Q: The target is a bacterial DUF2188 domain-containing protein: MTDKDRHVVPNPNGGWEVKKPGAGRASAHTDTQAQASARAREITANTGGETVVHGRDGRIRQKDTSPKGHDPNPPRDKR

The starting binder is a nanobody, numbered sequentially: QVQLQESGGGLVQAGGSLRLSCAASGSISSIDNMGWYRQAPGKQRELVAVIFDTYTKYADSVKGRFTISRDNAKNTVYLQMDSLRPEDTAVYYCNAQILSRDLEDYWGQGTQVTVSS

The predicted pose of the binder on its target:
């Protein structure tokens, strides 16, 4: 979408990356998808953008709008 | 609504090359993620290559032989397939994903690639 967004993608050499659209370098590199997602959500909480998570097959699986600038919602277990 | 049209498939000798193209048309505001997937008879559809911005990912079985590229002005993705092998024989499908309010996911109808020995 925009430079406010962050994408969580698998790294070909192992681990995960947080990438900003249009940037040549990753914003972060982590061992696990959960760590990369958490880092991306910290960034988008500040930018107001979306955290976009890709699966291991490269396809986008999840898109989250930053919730921290809005009314809090109770946690949900969506399985 | 987006339509995807693949082209460039066909019959080729082992060691040969093909270039696949996939053009997106219709109500296109932007396409965020594009890729190629393939399915051989009796097998599950598998990743071949995907491209998002400057990020690319390839299946291990095609690394060094296949190259994905994209022309954003034409909403077209390409797959250059070199050093083809009989095990590359499959129907190749184009996938496009659009990040709107919801995630939109589109597939082409596929193009047959057959590699003979």
């Amino acid at each position: 979408m925009t430079d406010k967004d962050r994408h969580v993608v698998p790294n070909p050499n192992g681990g995960w990356e947080v990438k900003k659209p249009g940037a040549g370098r990753a914003s972060a590199h982590t061992d696990t998808q959960a760590q990369a997602s958490a880092r991306a959500r910290e960034i988008t909480a500040n930018t107001g953008g979306e955290t976009v998570v890709h699966g291991r097959d490269g396809r986008i699986r999840q898109k989250d709008t930053s919730p921290k600038g809005h009314d809090p919602n109770p946690p949900r277990d969506k399985r | 609504q987006v339509q995807l049209q693949e082209s460039g498939g066909g019959l080729v000798q082992a060691g040969g090359s093909l270039r696949l193209s996939c053009a997106a048309s219709g109500s296109i505001s932007s396409i965020d993620n594009m890729g190629w997937y393939r399915q051989a008879p009796g097998k599950q559809r598998e990743l071949v290559a995907v491209i998002f911005d400057t990020y690319t990912k390839y299946a291990d079985s095609v690394k060094g032989r296949f190259t994905i590229s994209r022309d954003n002005a034409k909403n077209t993705v390409y797959l250059q397939m070199d050093s083809l092998r009989p095990e590359d024989t499959a129907v190749y499908y184009c996938n496009a994903q659009i990040l709107s309010r919801d995630l939109e996911d589109y597939w082409g109808q596929g193009t047959q690639v057959t590699v003979s020995s």

Where do they meet?

A: The nanobody's CDR2 lies against target H7, V9, P10, K19, G22 and H54. CDR1, CDR3 and the framework meet the target's D57–I60 loop, with CDR3 also reaching V52 and K63. All structures and outcomes here are computed, not measured. Each step mutates the template, the best nanobody so far.

Q: The first step changes D to Y at position 32, L to H at 99 and D to E at 105. D32 grazes target M1, L99 rests on V52, I60 and K63, and D105 salt-bridges R59. What happens?

A: The combination is predicted to be very damaging. No reliable pose emerges, and no single mutation can be blamed.

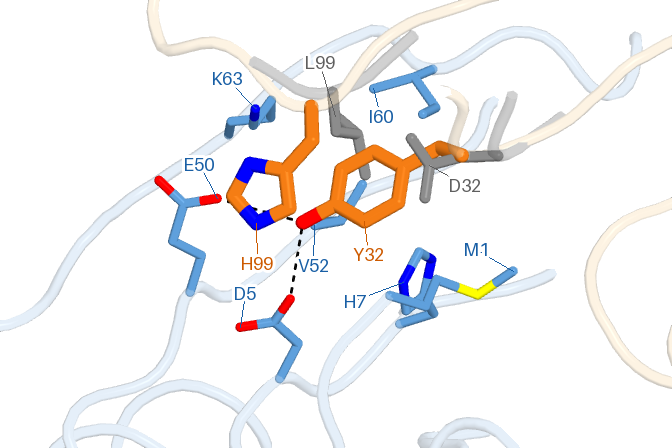
L99H and D32Y near target M1, V52, I60 and K63, with old side chains gray, new ones orange and target residues blue. Here and below, any dashes link polar atoms that lie close in one sampled model; the description keeps to bonds found in a majority of the models.

Q: What about D to E at 53 and R to K at 101? D53 hydrogen-bonds to the target's G22 backbone, while R101 brushes K63.

A: Although both keep their charge, the pair is predicted to be damaging. The pose is too uncertain to show why.

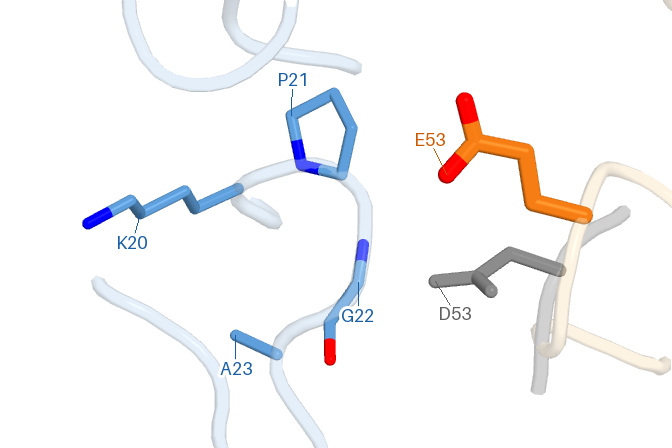
D53E beside target P21 and G22.

Q: Next come N to R at 33, Y to N at 55 and R to Y at 101. N33 bonds to the target's G58 backbone and touches I60. Y55 lies on V9, P10 and K19, bonding to P10's backbone, and R101 skims K63.

A: Heavy damage is predicted, with no dependable pose. Disturbing two backbone hydrogen bonds at once may contribute.

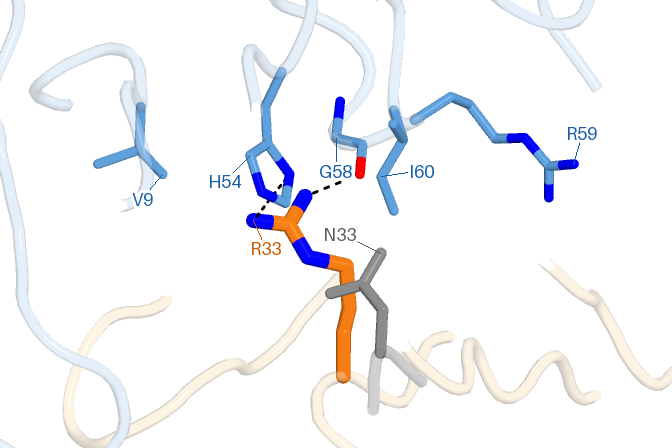
N33R beside target G58 and I60.

Q: And Y to W at 55, with Q to Y at 97? Y55 holds target V9, P10 and K19, while Q97 lies against R59 and I60, bonding to I60's backbone.

A: This is predicted to be severely damaging. The placement is unresolved, but larger rings may not reproduce those bonds.

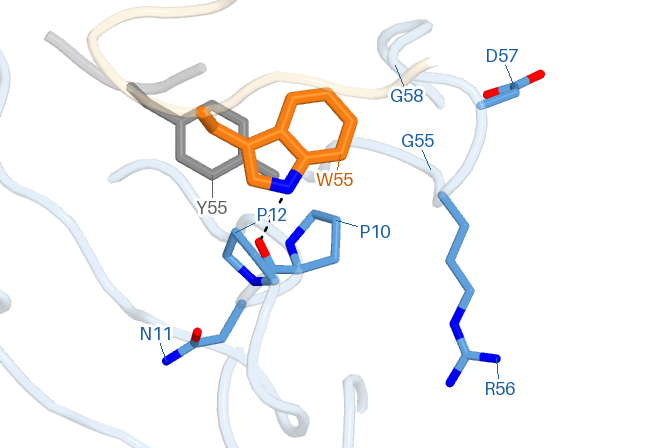
Y55W near target P10 and P12.

Q: How does D to T at 53 fare alone, given D53's bond to target G22?

A: It is predicted to be very damaging, leaving no trustworthy pose. Short, branched threonine may not reach the loop.

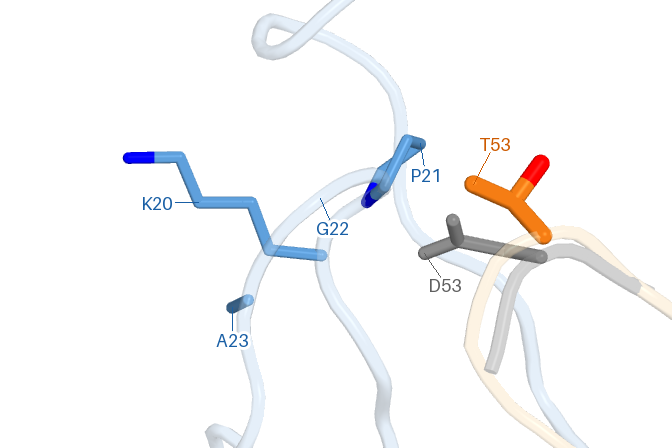
D53T near target P21 and G22, overlaid on the template's pose.

Q: Take L to T at 99, where leucine contacts target V52, I60 and K63.

A: The prediction is that it is damaging. The docking is uncertain, though a smaller, polar residue probably covers that greasy patch poorly.

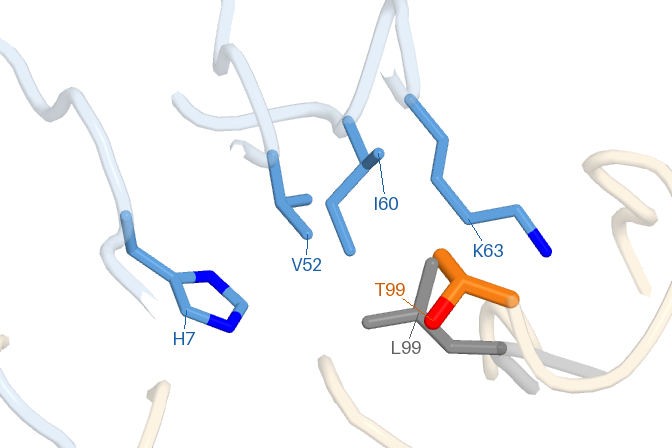
L99T near target V52, I60 and K63.

Q: What of N to I at 33, in CDR1? The asparagine bonds to target G58 and touches I60.

A: That is predicted to be highly damaging, and no firm pose results. Isoleucine's side chain cannot hydrogen-bond, which plausibly explains it.

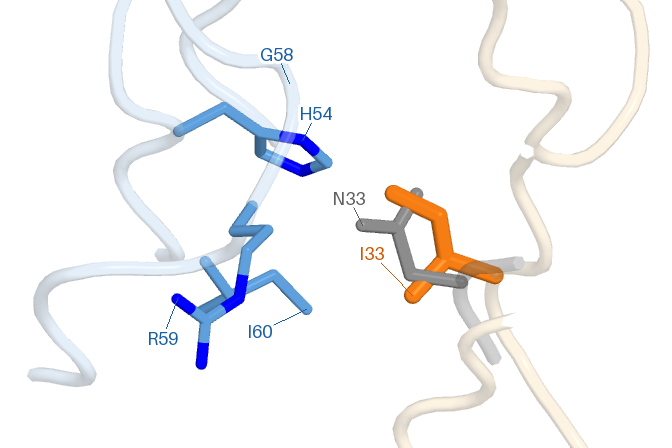
N33I beside target G58 and I60.

Q: Consider V to E at 50, F to Y at 52 and R to T at 101. V50 sits on target G58, F52 on H7 and H54, and R101 just reaches K63.

A: Together they are predicted to be very damaging. Without a settled pose, one can only suspect the new negative charge near target D57.

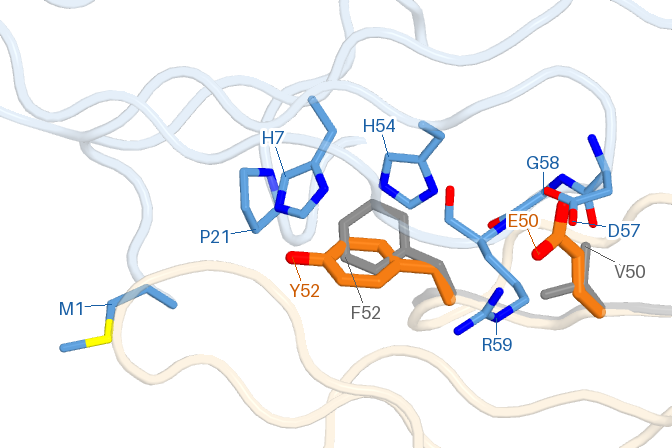
F52Y and V50E near target H7, H54, D57 and G58, overlaid on the template's pose.

Q: Then I to H at 31, a CDR1 residue with no lasting target contact?

A: This is predicted to be advantageous and joins the template. H31 settles against target T2 and P21, and binder N95 gains a hydrogen bond to R59. The ring probably helps by widening the interface.

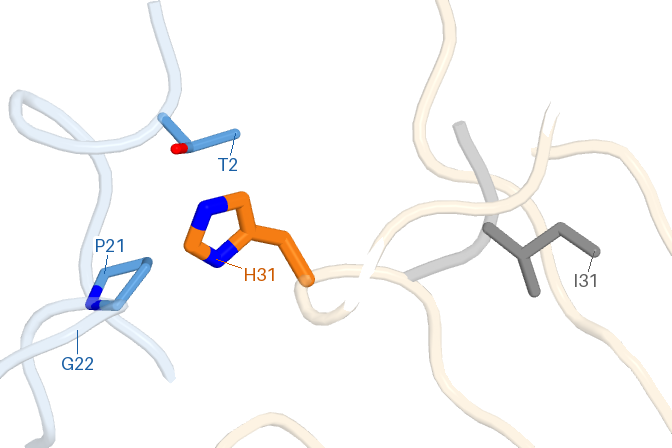
I31H near target T2 and P21, with the old binder overlaid on the new pose.

Q: In CDR3, what about L to F at 103 and D to S at 105? L103 touches target I60, and D105 pairs with R59.

A: The two are predicted to be strongly damaging. F103 spreads across target I60 to K63, but S105 offers R59 only a hydrogen bond, and the loop's backbone bonds to K63 rearrange. Losing the charge pair is a plausible cause.

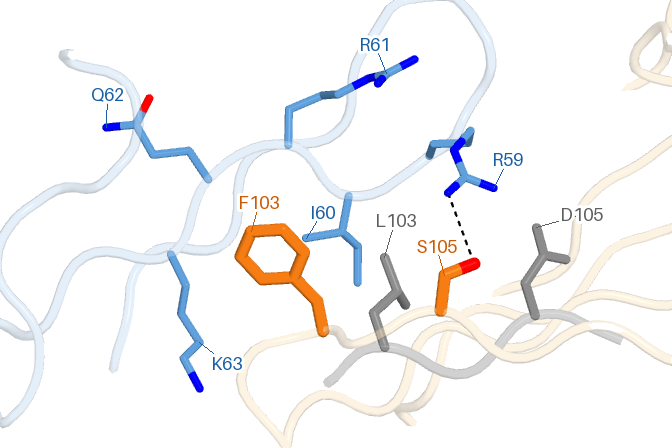
L103F and D105S along target R59 to K63.

Q: Now T to I at 54 and Y to N at 55. T54 grazes target A23, and Y55 covers V9, P10 and K19.

A: The step is predicted to be damaging. The pose shifts, I54 finds no stable partner, and N55 only brushes target G22. The missing ring may have helped seat CDR2.

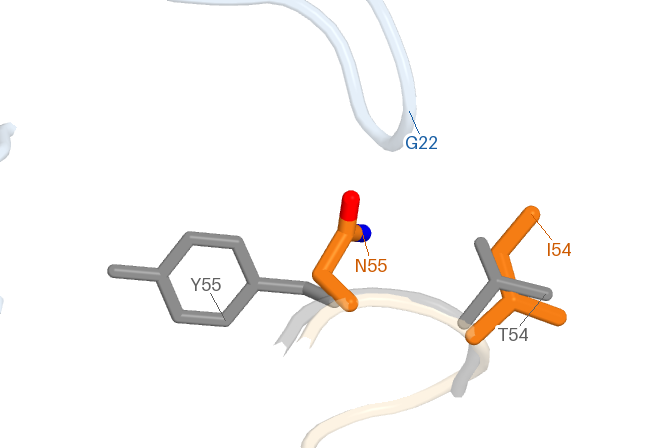
Y55N and T54I with target G22, the old binder overlaid on the new pose.

Q: Suppose N goes to S at 33, V to T at 50 and D to Q at 53. Their target partners are G58 and I60 for N33, G58 for V50, and P21 and G22 for D53.

A: The set is predicted to be very damaging. T50 bonds to the target's D57 backbone, but S33, Q53, Y37 and Y55 all lose backbone bonds. The new contacts apparently cannot compensate.

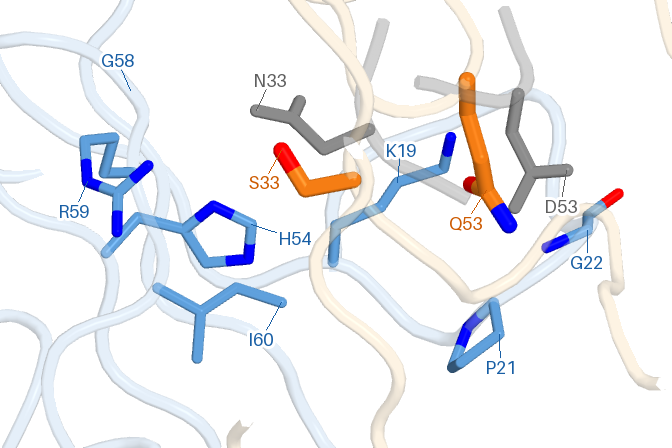
N33S and D53Q near target P21, G22, G58 and I60.

Q: What follows from D to Y at 53, K to L at 57 and L to F at 103? D53 meets target P21 and G22, K57 meets P10 and R56, and L103 meets I60.

A: The trio is predicted to be advantageous, and all are kept. Y53 lies on target P21 and G22, L57 on P10, and F103 along I60 to K63. The binder's own K63 bonds to the target's P12 backbone. Nonpolar surfaces suit prolines, though the credit cannot be divided. F103's presence here points to serine as the earlier problem.

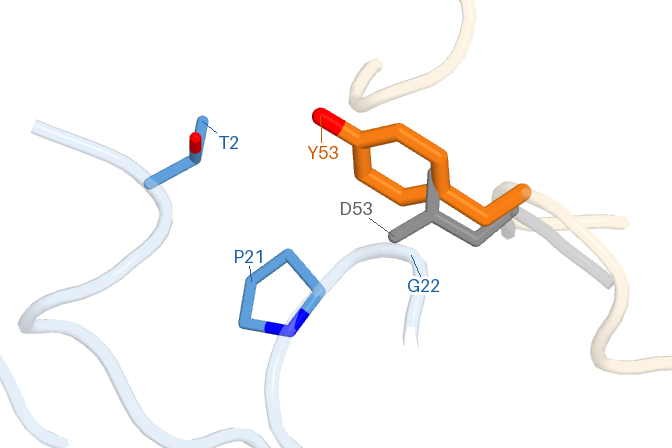
D53Y beside target P21 and G22.

Q: How about F to Y at 52, Y to T at 53 and F to D at 103? These rings cover target H7 and P21, P21 and G22, and I60 to K63, respectively.

A: Major damage is predicted, with no credible pose. Removing two rings likely strips away much of the packing.

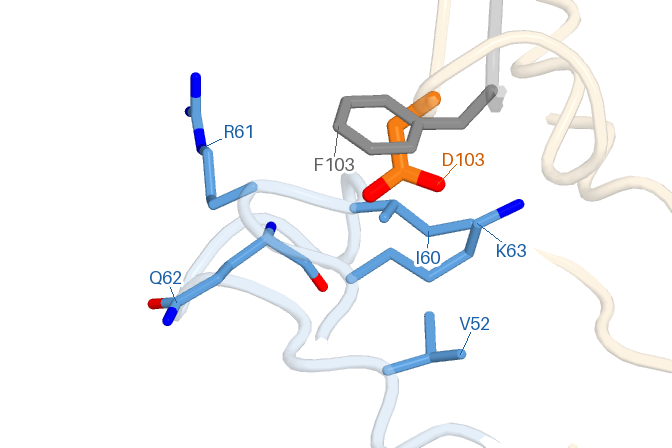
F103D near target I60 to K63, overlaid on the template's pose.

Q: And Y to L at 53, Y to F at 55 and Q to L at 97? Y53 rests on target P21 and G22, while Y55 and Q97 bond to the backbone at P10 and I60.

A: This is predicted to be damaging. The binder shifts, L53 disengages, F55 moves toward target H7 and H54, and L97 keeps its packing without the bond. The lost polar groups may have held the alignment.

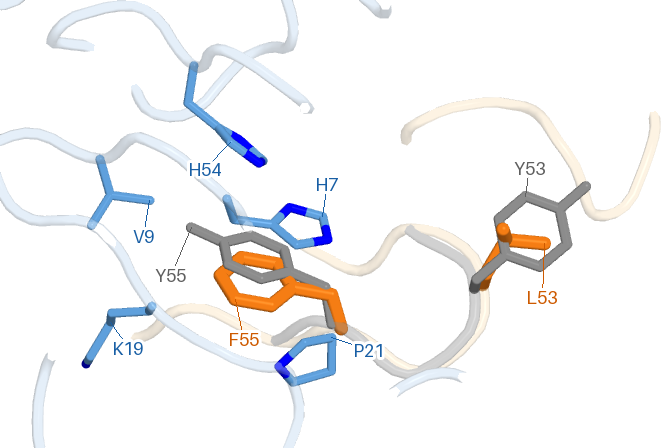
Y55F and Y53L near target H7, V9, P21 and H54, with the old binder overlaid on the new pose.

Q: What does Y to K at 53 do, replacing the ring on target P21 and G22?

A: It is predicted to be damaging. K53 retains only G22, suggesting that the ring's contact with proline matters.

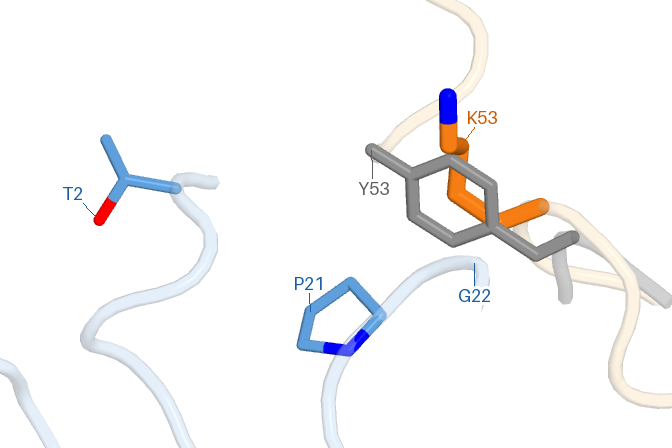
Y53K beside target P21 and G22.

Q: Take L to Q at 57, where leucine leans on target P10.

A: The mutation is predicted to be very damaging. Q57 bonds to the target's R56 backbone but leaves P10, and binder K63 loses its bond to P12. Packing on proline seems worth more.

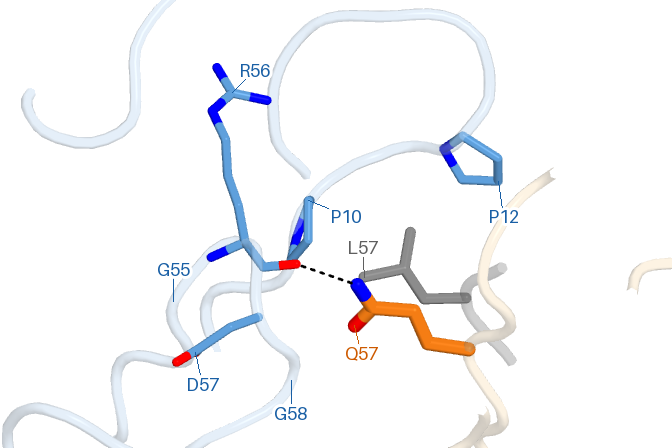
L57Q near target P10, P12 and R56.

Q: What about L to M at 99? Leucine now touches target V52 and bonds through its backbone to K63.

A: Methionine is predicted to be advantageous and enters the template. It reaches target T2, which H31 releases, while F103 takes over V52 and L57 adds P12. A long, flexible nonpolar chain may let its neighbors settle better.

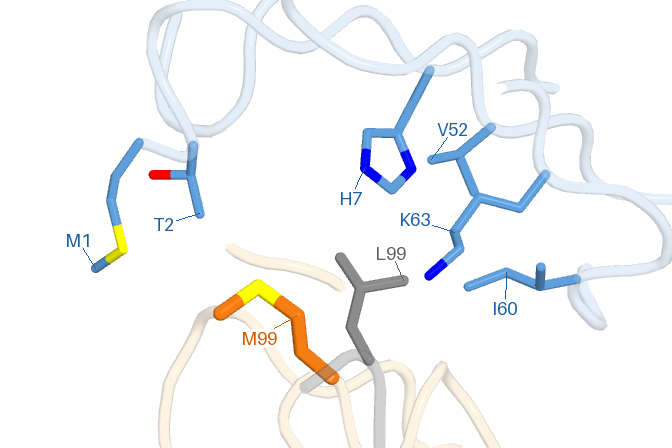
L99M near target T2, V52 and I60.

Q: And F to W at 52 with D to N at 102? F52 contacts target H7 and P21, and D102 salt-bridges K63.

A: The pair is predicted to be advantageous and is carried forward. W52 adds target H54, while N102 hydrogen-bonds to K63. The broader ring may outweigh the lost charge, but neither mutation appears alone.

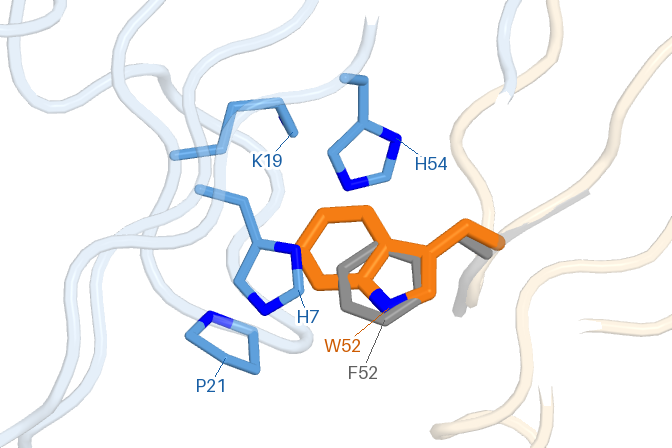
F52W among target H7, P21 and H54.

Q: Which design comes out best overall?

A: That last one, predicted to be far better than the start, with a confidently modelled interface. It carries H31, W52, Y53, L57, M99, N102 and F103: QVQLQESGGGLVQAGGSLRLSCAASGSISSHDNMGWYRQAPGKQRELVAVIWYTYTLYADSVKGRFTISRDNAKNTVYLQMDSLRPEDTAVYYCNAQIMSRNFEDYWGQGTQVTVSS

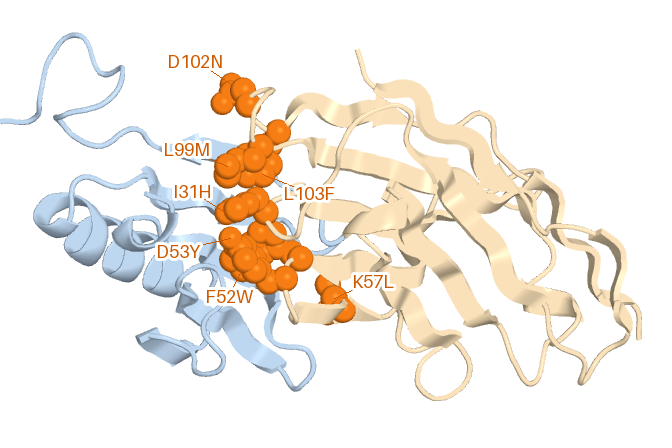
The final complex, target pale blue and binder pale orange, with side chains that differ from the start as orange spheres.

Q: So what does this target want from a binder?

A: The predictions favor aromatic and nonpolar side chains over its prolines and histidines: W52 on target H7, P21 and H54, Y53 on P21, Y55 on V9 and K19, and L57 on P10 and P12. In CDR3, they favor M99 reaching target T2 and F103 covering V52 and I60. Histidine is preferred to isoleucine at binder position 31, although its early contacts fade.

They also favor keeping the hydrogen bonds from binder N33, Y37, Y55 and Q97 to the target backbone, and the salt bridge from D105 to target R59, though only N33 is changed in isolation. They argue against isoleucine at 33, threonine or lysine at 53, glutamine at 57 and threonine at 99.